# Antibody Fv mutants against a bacterial HicA toxin

The target is a bacterial addiction module toxin of the HicA family.

Target sequence: MPKRLNAREIEAFLKKGGFVLVSQEGSHRKWMNRSTGRMVIVPMHQGKELPIGTMMSIIKGSGLSKDFFGL

Starting Fv, numbered sequentially along each chain: VH: QVKLVESGGGVVQPGRSLRLSCEASGFIFSKSGIHWVRQAPGKGLEWVAVIGDSGRDKYYADSVKGRFTISRDNSKNTVFMQMDSLRAEDTAVYYCHRMIYFEDYGWDYWGQGTLVTVSS VL: DIQMTQSPSTLSASVGDRVTITCRASQFIDTDLAWYQQKPGKAPKLLIYKASTLESGVPSRFSGSGSETHFTLTISSLQPDDVATYYCQELYKLPSTFGQGTKVEIK

A model of the two together, with the target as the first chain:
């Protein structure tokens, strides 16, 4: 089974990759890369791993590689 | 050399529209987000808007949201800002701004600006 | 939105003086702060990013410090070429806000 990250881990990698927080609505946090202007939305679920499909969609939308996330 | 050139400024009455352009060269435009920053005469800097590299993602300051629309044409290396329902407080020099920002380094590039005057 | 408060609004000093400009954020911004210099009729120029990292080509008499909510820009020995307006900008969130500016003059 592929390795999965929780929302906090994803956000930590996003910050290292040049993303900044734009807004939060409920449990969803919107991030934007300051250099490329790409946006991703991270659903915040306390301490739980993200569903694989959700995690991969965030990584793809970020424009950062899987390797950047340690995967 | 990275270059950003704004155009489309002018004098208009309140309630009218203007369209600004920012032509870019010297970098891979289709992989870069572009920001607009404005400065009212004799005043400070105010961040206005950003558009993502593909043109899909956009974000606006509350002061212009609903009135300004940012767009881009990557085939022409150009960003546009359509400014509708202009108000006196929109009077400013408008800069396009490219920032490369990472944990360990940053660079920024500014155009020379284009003046928009909204006056009766 | 994060509010950035700069002080002083205007600063007059002699050539060779040490000058200090402060910038306070309304909330935590870690070290995500940049300083810009702007001369009349020109676009701003980046001096410092990440609160303390000097941009390439900027004279070593400029330095920055601070974290969290309190930041300073220091010019160790003011030169005539340093007459300008200085702005801080937080790079922690969007919308990304600037301080009101500090105009530096020579007496």
């Amino acid at each position: 089974m592929p390795k999965r990250l929780n929302a906090r881990e994803i956000e930590a990698f996003l910050k290292k990759g040049g993303f900044v927080l734009v807004s939060q609505e409920g449990s969803h946090r919107k991030w934007m890369n300051r250099s490329t202007g790409r946006m991703v939305i991270v659903p915040m679920h306390q301490g739980k791993e993200l569903p694989i499909g959700t995690m991969m969609s965030i990584i793809k939308g970020s424009g950062l590689s899987k390797d950047f996330f340690g995967l | 050399q990275v270059k950003l050139v704004e155009s489309g400024g002018g004098v208009v009455q309140p309630g009218r529209s203007l369209r600004l352009s920012c032509e870019a060269s010297g970098f891979i435009f289709s992989k870069s987000g572009i920001h607009w920053v404005r400065q009212a005469p004799g005043k400070g800097l105010e961040w206005v808007a950003v558009i993502g590299d593909s043109g899909r993602d956009k974000y606006y300051a509350d002061s212009v949201k609903g009135r300004f629309t940012i767009s881009r044409d990557n085939s022409k290396n150009t960003v546009f800002m359509q400014m509708d329902s202009l108000r006196a407080e929109d009077t400013a020099v408008y800069y396009c701004h490219r920032m490369i920002y990472f944990e360990d380094y940053g660079w920024d590039y500014w155009g020379q600006g284009t003046l928009v005057t909204v006056s009766s | 939105d994060i509010q950035m408060t700069q002080s002083p609004s205007t600063l007059s000093a002699s050539v060779g003086d040490r000058v200090t400009i402060t910038c306070r954020a309304s909330q935590f911004i870690d070290t995500d702060l940049a300083w810009y210099q702007q001369k009349p009729g020109k676009a701003p120029k980046l001096l410092i990013y990440k609160a303390s990292t000097l941009e390439s080509g900027v004279p070593s008499r400029f330095s920055g410090s601070g974290s969290e909510t309190h930041f300073t820009l220091t010019i160790s020995s003011l030169q005539p070429d340093d007459v300008a307006t200085y702005y801080c900008q937080e790079l922690y969130k969007l919308p990304s806000t600037f301080g009101q500016g500090t105009k530096v003059e020579i007496k």

All structures and binding effects described here are computed, and none is measured.

## Mutant 1

Heavy-chain D57->S + light-chain L91->Y ranks far lower than the starting design, which remains the template. In the template, D57 (CDR-H2) lies against target R38 and M39 and hydrogen-bonds to the M39 backbone, while L91 (CDR-L3) rests on target R34. The mutant has no reliable pose; serine may be too short, or tyrosine too bulky.

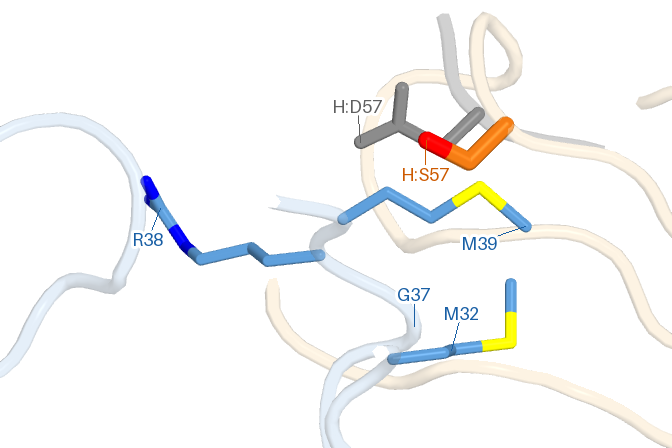
Heavy-chain D57->S beside target R38 and M39, with the old side chain gray, the new one orange and target residues blue. Only one of the repeated predictions is pictured each time, with dashes for its possible hydrogen bonds; the discussion ignores those that don't recur across predictions.

## Mutant 2

Heavy-chain G33->H + light-chain L91->E is much less likely to bind, by the model, which cannot place it with confidence. G33 (CDR-H1) normally forms backbone hydrogen bonds with target S35 and T36. So close an approach may leave no room for histidine, although the glutamate could also contribute.

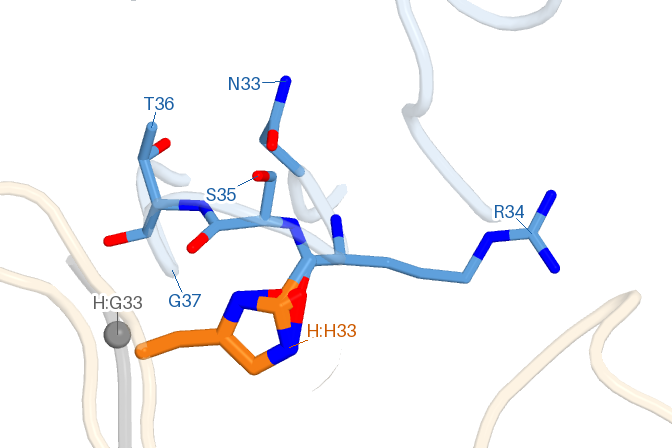
Heavy-chain G33->H beside target R34, S35 and T36.

## Mutant 3

Light-chain L94->A + S96->R, both in CDR-L3, comes out far behind in the prediction, with no dependable pose. Alanine probably cannot cover target V20, V22 and M32 as leucine does. Arginine also brings a positive charge to a position that grazes target R34.

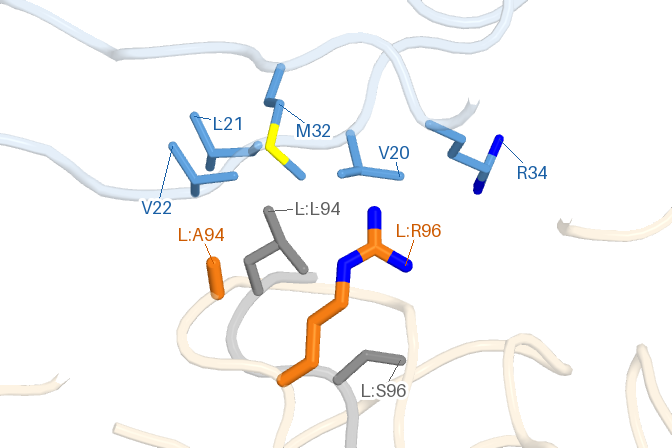
Light-chain L94->A + S96->R near target V20, V22, M32 and R34.

## Mutant 4

Heavy-chain S32->R + G52->P is predicted to impair binding severely. S32 (CDR-H1) and G52 (CDR-H2) are small residues that skirt the target's S35–G37 segment. The mutant's placement is uncertain, but a long arginine or rigid proline could disturb the neighboring backbone hydrogen bonds.

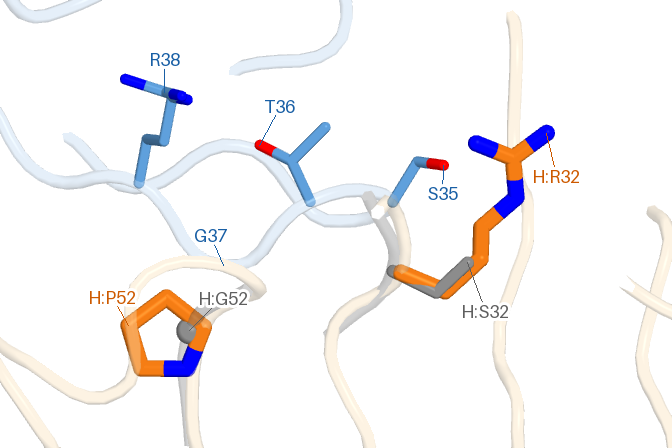
Heavy-chain S32->R + G52->P near target S35, T36 and G37.

## Mutant 5

Heavy-chain Y101->V + light-chain D30->P ranks about level with the template, which is kept. In CDR-H3, V101 gives up packing on target R34, and both it and M99 lose backbone hydrogen bonds to target S35. P30 (CDR-L1) drops a marginal contact with target K15. The contacts do not explain why these losses are tolerated.

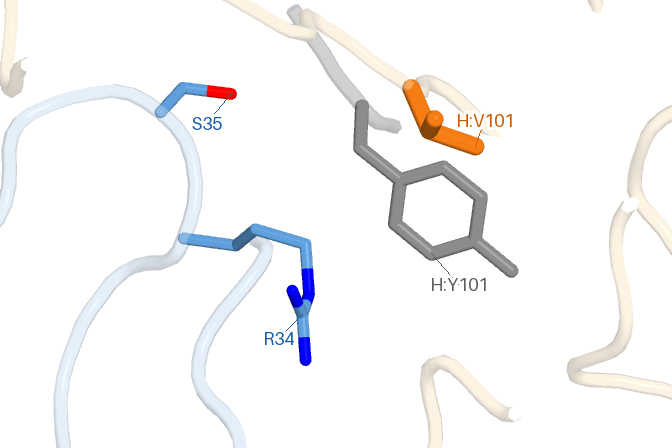
Heavy-chain Y101->V beside target R34 and S35.

## Mutant 6

Heavy-chain G52->E + Y59->A ranks far lower and yields no trustworthy complex. Glutamate may crowd target T36 and G37, which glycine only brushes. Alanine removes the CDR-H2 ring that covers target V22 and M39, plausibly leaving a hydrophobic gap.

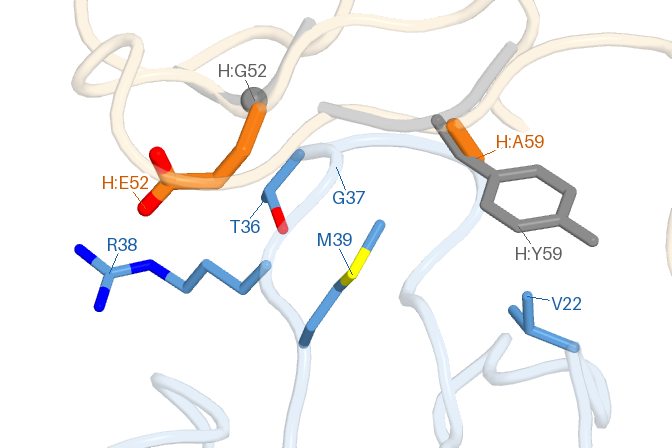
Heavy-chain G52->E + Y59->A near target V22, T36, G37 and M39.

## Mutant 7

Heavy-chain Y101->F + light-chain L94->Y is less likely to bind, by the model. F101 preserves the tyrosine's contacts. Y94 still covers target V20, V22 and M32 and also reaches R34, but loses the backbone hydrogen bond with target L21, suggesting that the ring displaces the loop. Heavy-chain D57 also slips off target R38.

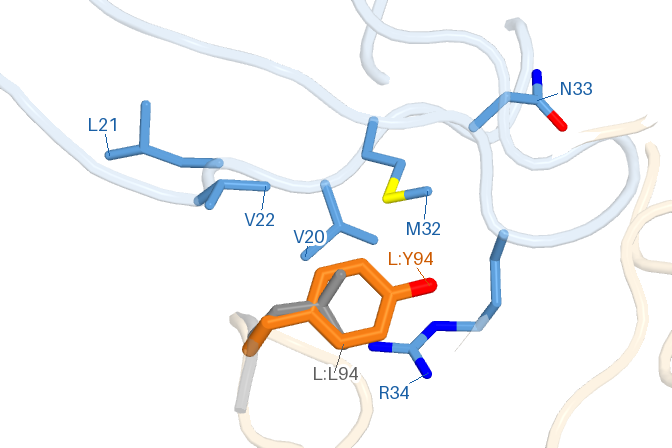
Light-chain L94->Y beside target V20, L21, V22, M32 and R34.

## Mutant 8

Light-chain K93->R + L94->M is predicted to improve binding and becomes the template. R93 (CDR-L3) settles against target L21, which lysine only grazes. M94 no longer packs against target V20 but keeps V22, M32 and the backbone bond with L21. The new arginine contact may supply the gain, though neither mutation is tested alone.

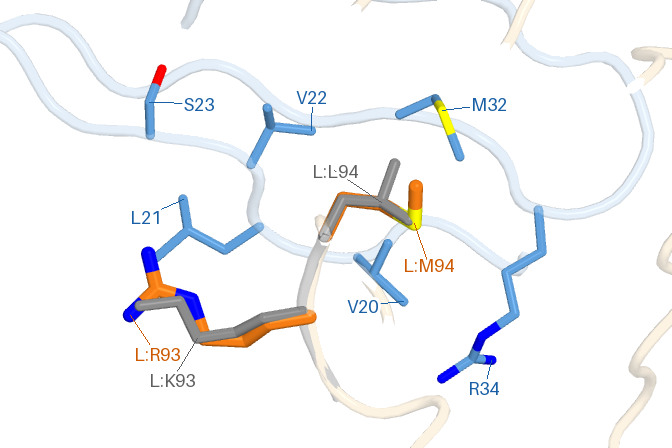
Light-chain K93->R + L94->M beside target V20, L21, V22 and M32.

## Mutant 9

Heavy-chain D57->Y + light-chain L91->E comes out behind the new template in the prediction. E91 gains a salt bridge with target R34 but lacks the leucine's backbone hydrogen bond to it. Y57 retains only packing on target M39, losing the hydrogen bond and the R38 contact, and light-chain M94 leaves target M32. These losses apparently outweigh the new charge pair.

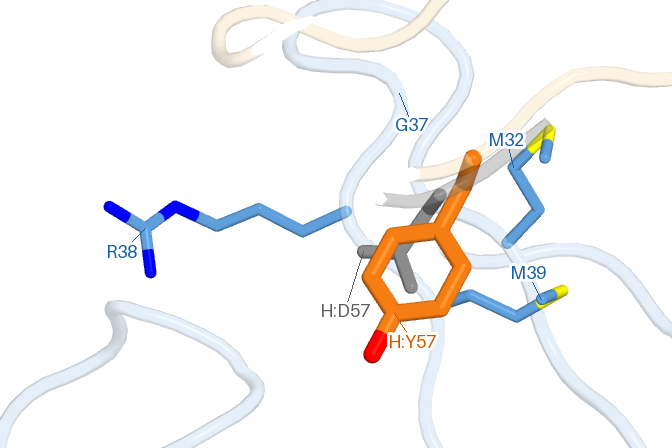
Heavy-chain D57->Y beside target R38 and M39.

## Mutant 10

With heavy-chain D53->N + D57->E, the Fv ranks far lower and has no well-defined pose. D53 (CDR-H2) normally forms a salt bridge with target R38, which neutral asparagine cannot do. Glutamate keeps the charge at 57 but may overshoot the target M39 backbone.

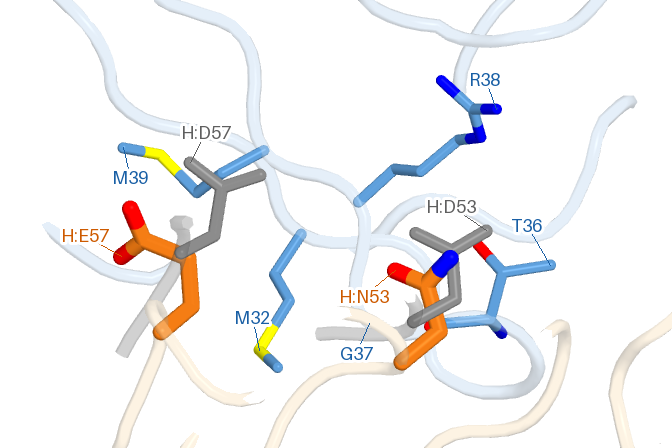
Heavy-chain D53->N + D57->E near target T36, R38 and M39.

## Mutant 11

Heavy-chain D57->N + Y59->D is predicted to impair binding. Although similar to aspartate in size, N57 loses the target R38 contact and the hydrogen bond to M39. D59 hardly reaches target V22 and M39, a nonpolar surface probably ill suited to a short, charged side chain.

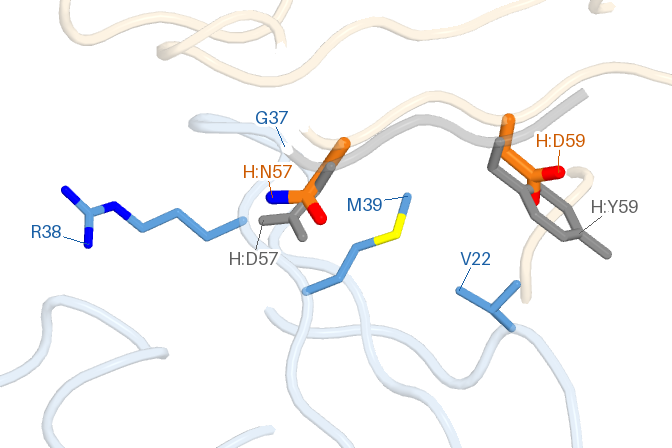
Heavy-chain D57->N + Y59->D near target V22, R38 and M39.

## Mutant 12

Heavy-chain D57->E + E103->D ranks lower despite conserving both charges. E57 loses the hydrogen bond to target M39 and the packing on R38, while D103 (CDR-H3) merely brushes target K16. Heavy-chain D53 also stops packing against R38, and light-chain R93 against target L21. Side-chain length therefore seems to matter at 57.

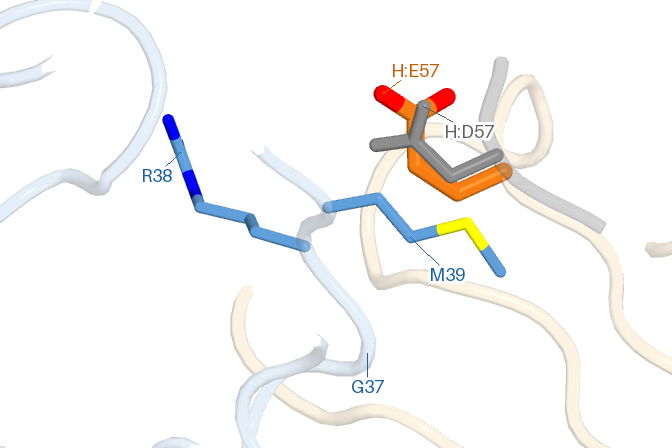
Heavy-chain D57->E beside target R38 and M39.

## Mutant 13

Heavy-chain Y59->L + M99->H comes out ahead in the prediction and is carried forward. L59 keeps target V22 and M39 and adds M32, and H99 turns a faint contact with target R34 into a hydrogen bond. Light-chain R93 gains a hydrogen bond to the target V22 backbone, while M94 trades V22 for R34. Closer nonpolar packing and the new polar contacts may both help.

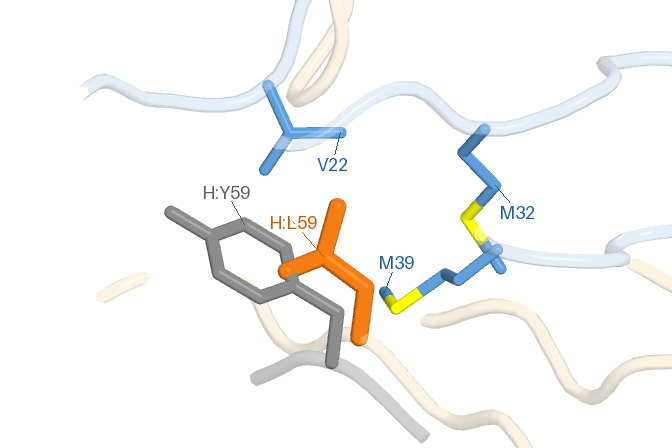
Heavy-chain Y59->L beside target V22, M32 and M39.

## Mutant 14

Heavy-chain E103->G + light-chain M94->L is more likely to bind, by the model, and replaces the template. Glycine sacrifices only a glancing contact with target K16. The restored leucine matches methionine, covering target V20, M32 and R34 and bonding to the L21 backbone. Light-chain R93 gains a backbone hydrogen bond to R34, which may account for the improvement.

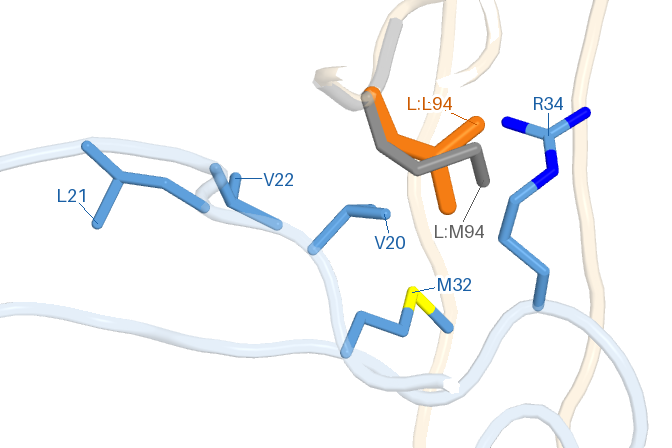
Light-chain M94->L beside target V20, L21, M32 and R34.

## Mutant 15

Heavy-chain D57->I + light-chain Q89->G ranks far lower. Isoleucine adds packing on target M32, but its side chain cannot hydrogen-bond to M39, and G89 (CDR-L3) loses a slight contact with target R34. Heavy-chain H99 and Y101 lose their backbone bonds to target S35, and D53 its packing on R38. New contacts from heavy-chain H35, R98 and H99 to R34 or S35 apparently do not compensate.

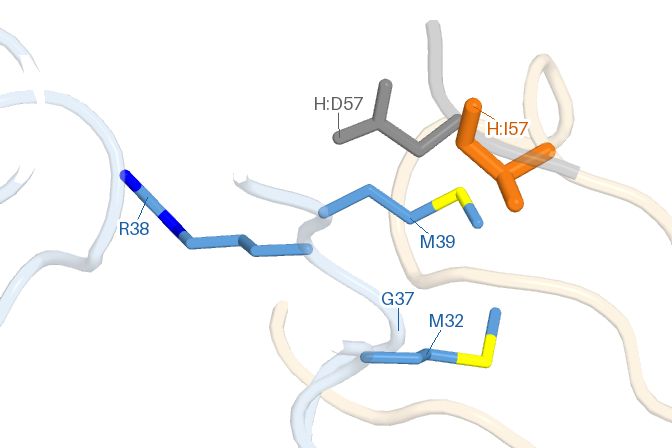
Heavy-chain D57->I beside target M32, R38 and M39.

## Mutant 16

Heavy-chain K58->Y + light-chain Y92->W leaves predicted binding essentially unchanged and is not adopted. Position 58 (CDR-H2) only skims target M32 and M39 with either residue. W92 (CDR-L3) leans more firmly on target K15 than tyrosine does, without evident benefit.

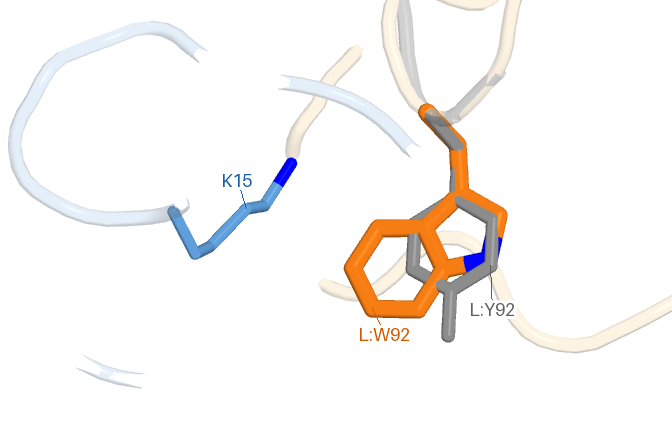
Light-chain Y92->W beside target K15.

## Mutant 17

Heavy-chain D53->W + light-chain L91->I comes out behind in the prediction. W53 keeps the backbone bond with target T36 and the packing on R38, but forfeits the salt bridge, a plausible cause. I91 still rests on target R34, although light-chain R93 and L94 lose their contacts there. Heavy-chain L59 and Y101 gain packing on target M39 and G17, respectively.

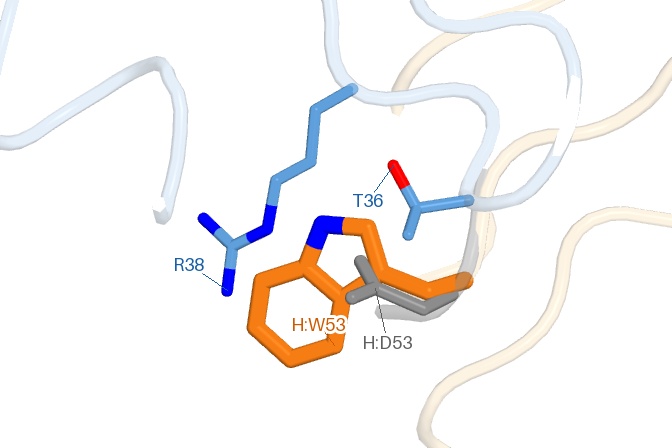
Heavy-chain D53->W beside target T36 and R38.

## Mutant 18

Heavy-chain D53->R + F102->L is predicted to impair binding. R53 replaces the salt bridge with a positive charge beside target R38, which is probably repulsive, and position 102 (CDR-H3) has no lasting contact either way. Heavy-chain L59 leaves target M32. Target K15 gains a salt bridge with light-chain D30 and packing from Y92, but also comes near the like-charged light-chain K50.

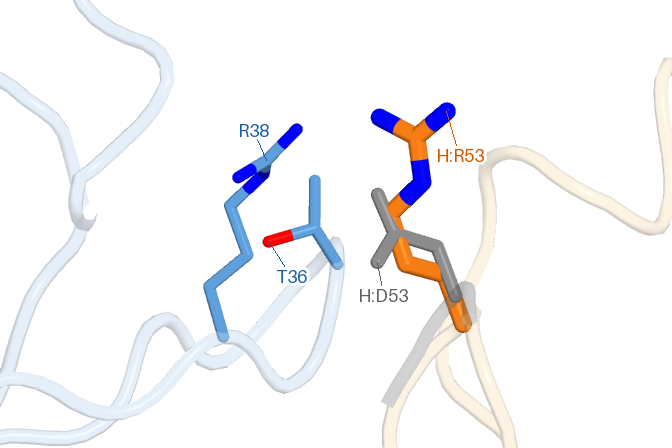
Heavy-chain D53->R beside target T36 and R38.

## What the predictions favor

The best design is mutant 14, which ranks far higher than the start and has a confidently predicted interface. It carries heavy-chain Y59->L + M99->H + E103->G and light-chain K93->R.

Final sequence: VH: QVKLVESGGGVVQPGRSLRLSCEASGFIFSKSGIHWVRQAPGKGLEWVAVIGDSGRDKLYADSVKGRFTISRDNSKNTVFMQMDSLRAEDTAVYYCHRHIYFGDYGWDYWGQGTLVTVSS VL: DIQMTQSPSTLSASVGDRVTITCRASQFIDTDLAWYQQKPGKAPKLLIYKASTLESGVPSRFSGSGSETHFTLTISSLQPDDVATYYCQELYRLPSTFGQGTKVEIK

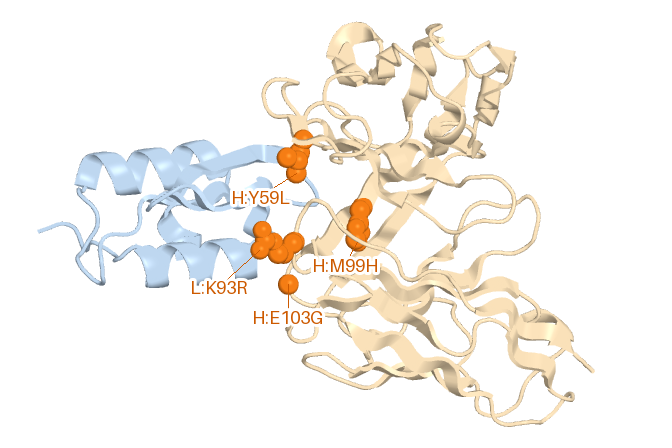
The final complex, with the target pale blue, the Fv pale orange and side chains that differ from the start as orange spheres.

Because every mutant combines mutations, preferences at single positions are inferences. Along the target's R34–T36 loop, the predictions favor close hydrogen bonding from heavy-chain G33, H35, H99 and Y101, with small residues kept at heavy-chain 32, 33 and 52. They favor aspartate at heavy-chain 53, opposite target R38, and at 57, where no replacement is seen to keep the hydrogen bond to target M39.

The nonpolar patch of target V20, V22 and M32 appears best served by medium-sized aliphatic side chains: heavy-chain V50 and L59, and leucine or methionine at light-chain 94. Also in the light chain, R93 engages target L21, V22 and R34, L91 rests on R34, and D32 pairs with target K15.

The predictions argue against bulk beside the target loop, loss or reversal of the negative charge facing R38, small or charged residues over the nonpolar patch, and tyrosine at light-chain 94.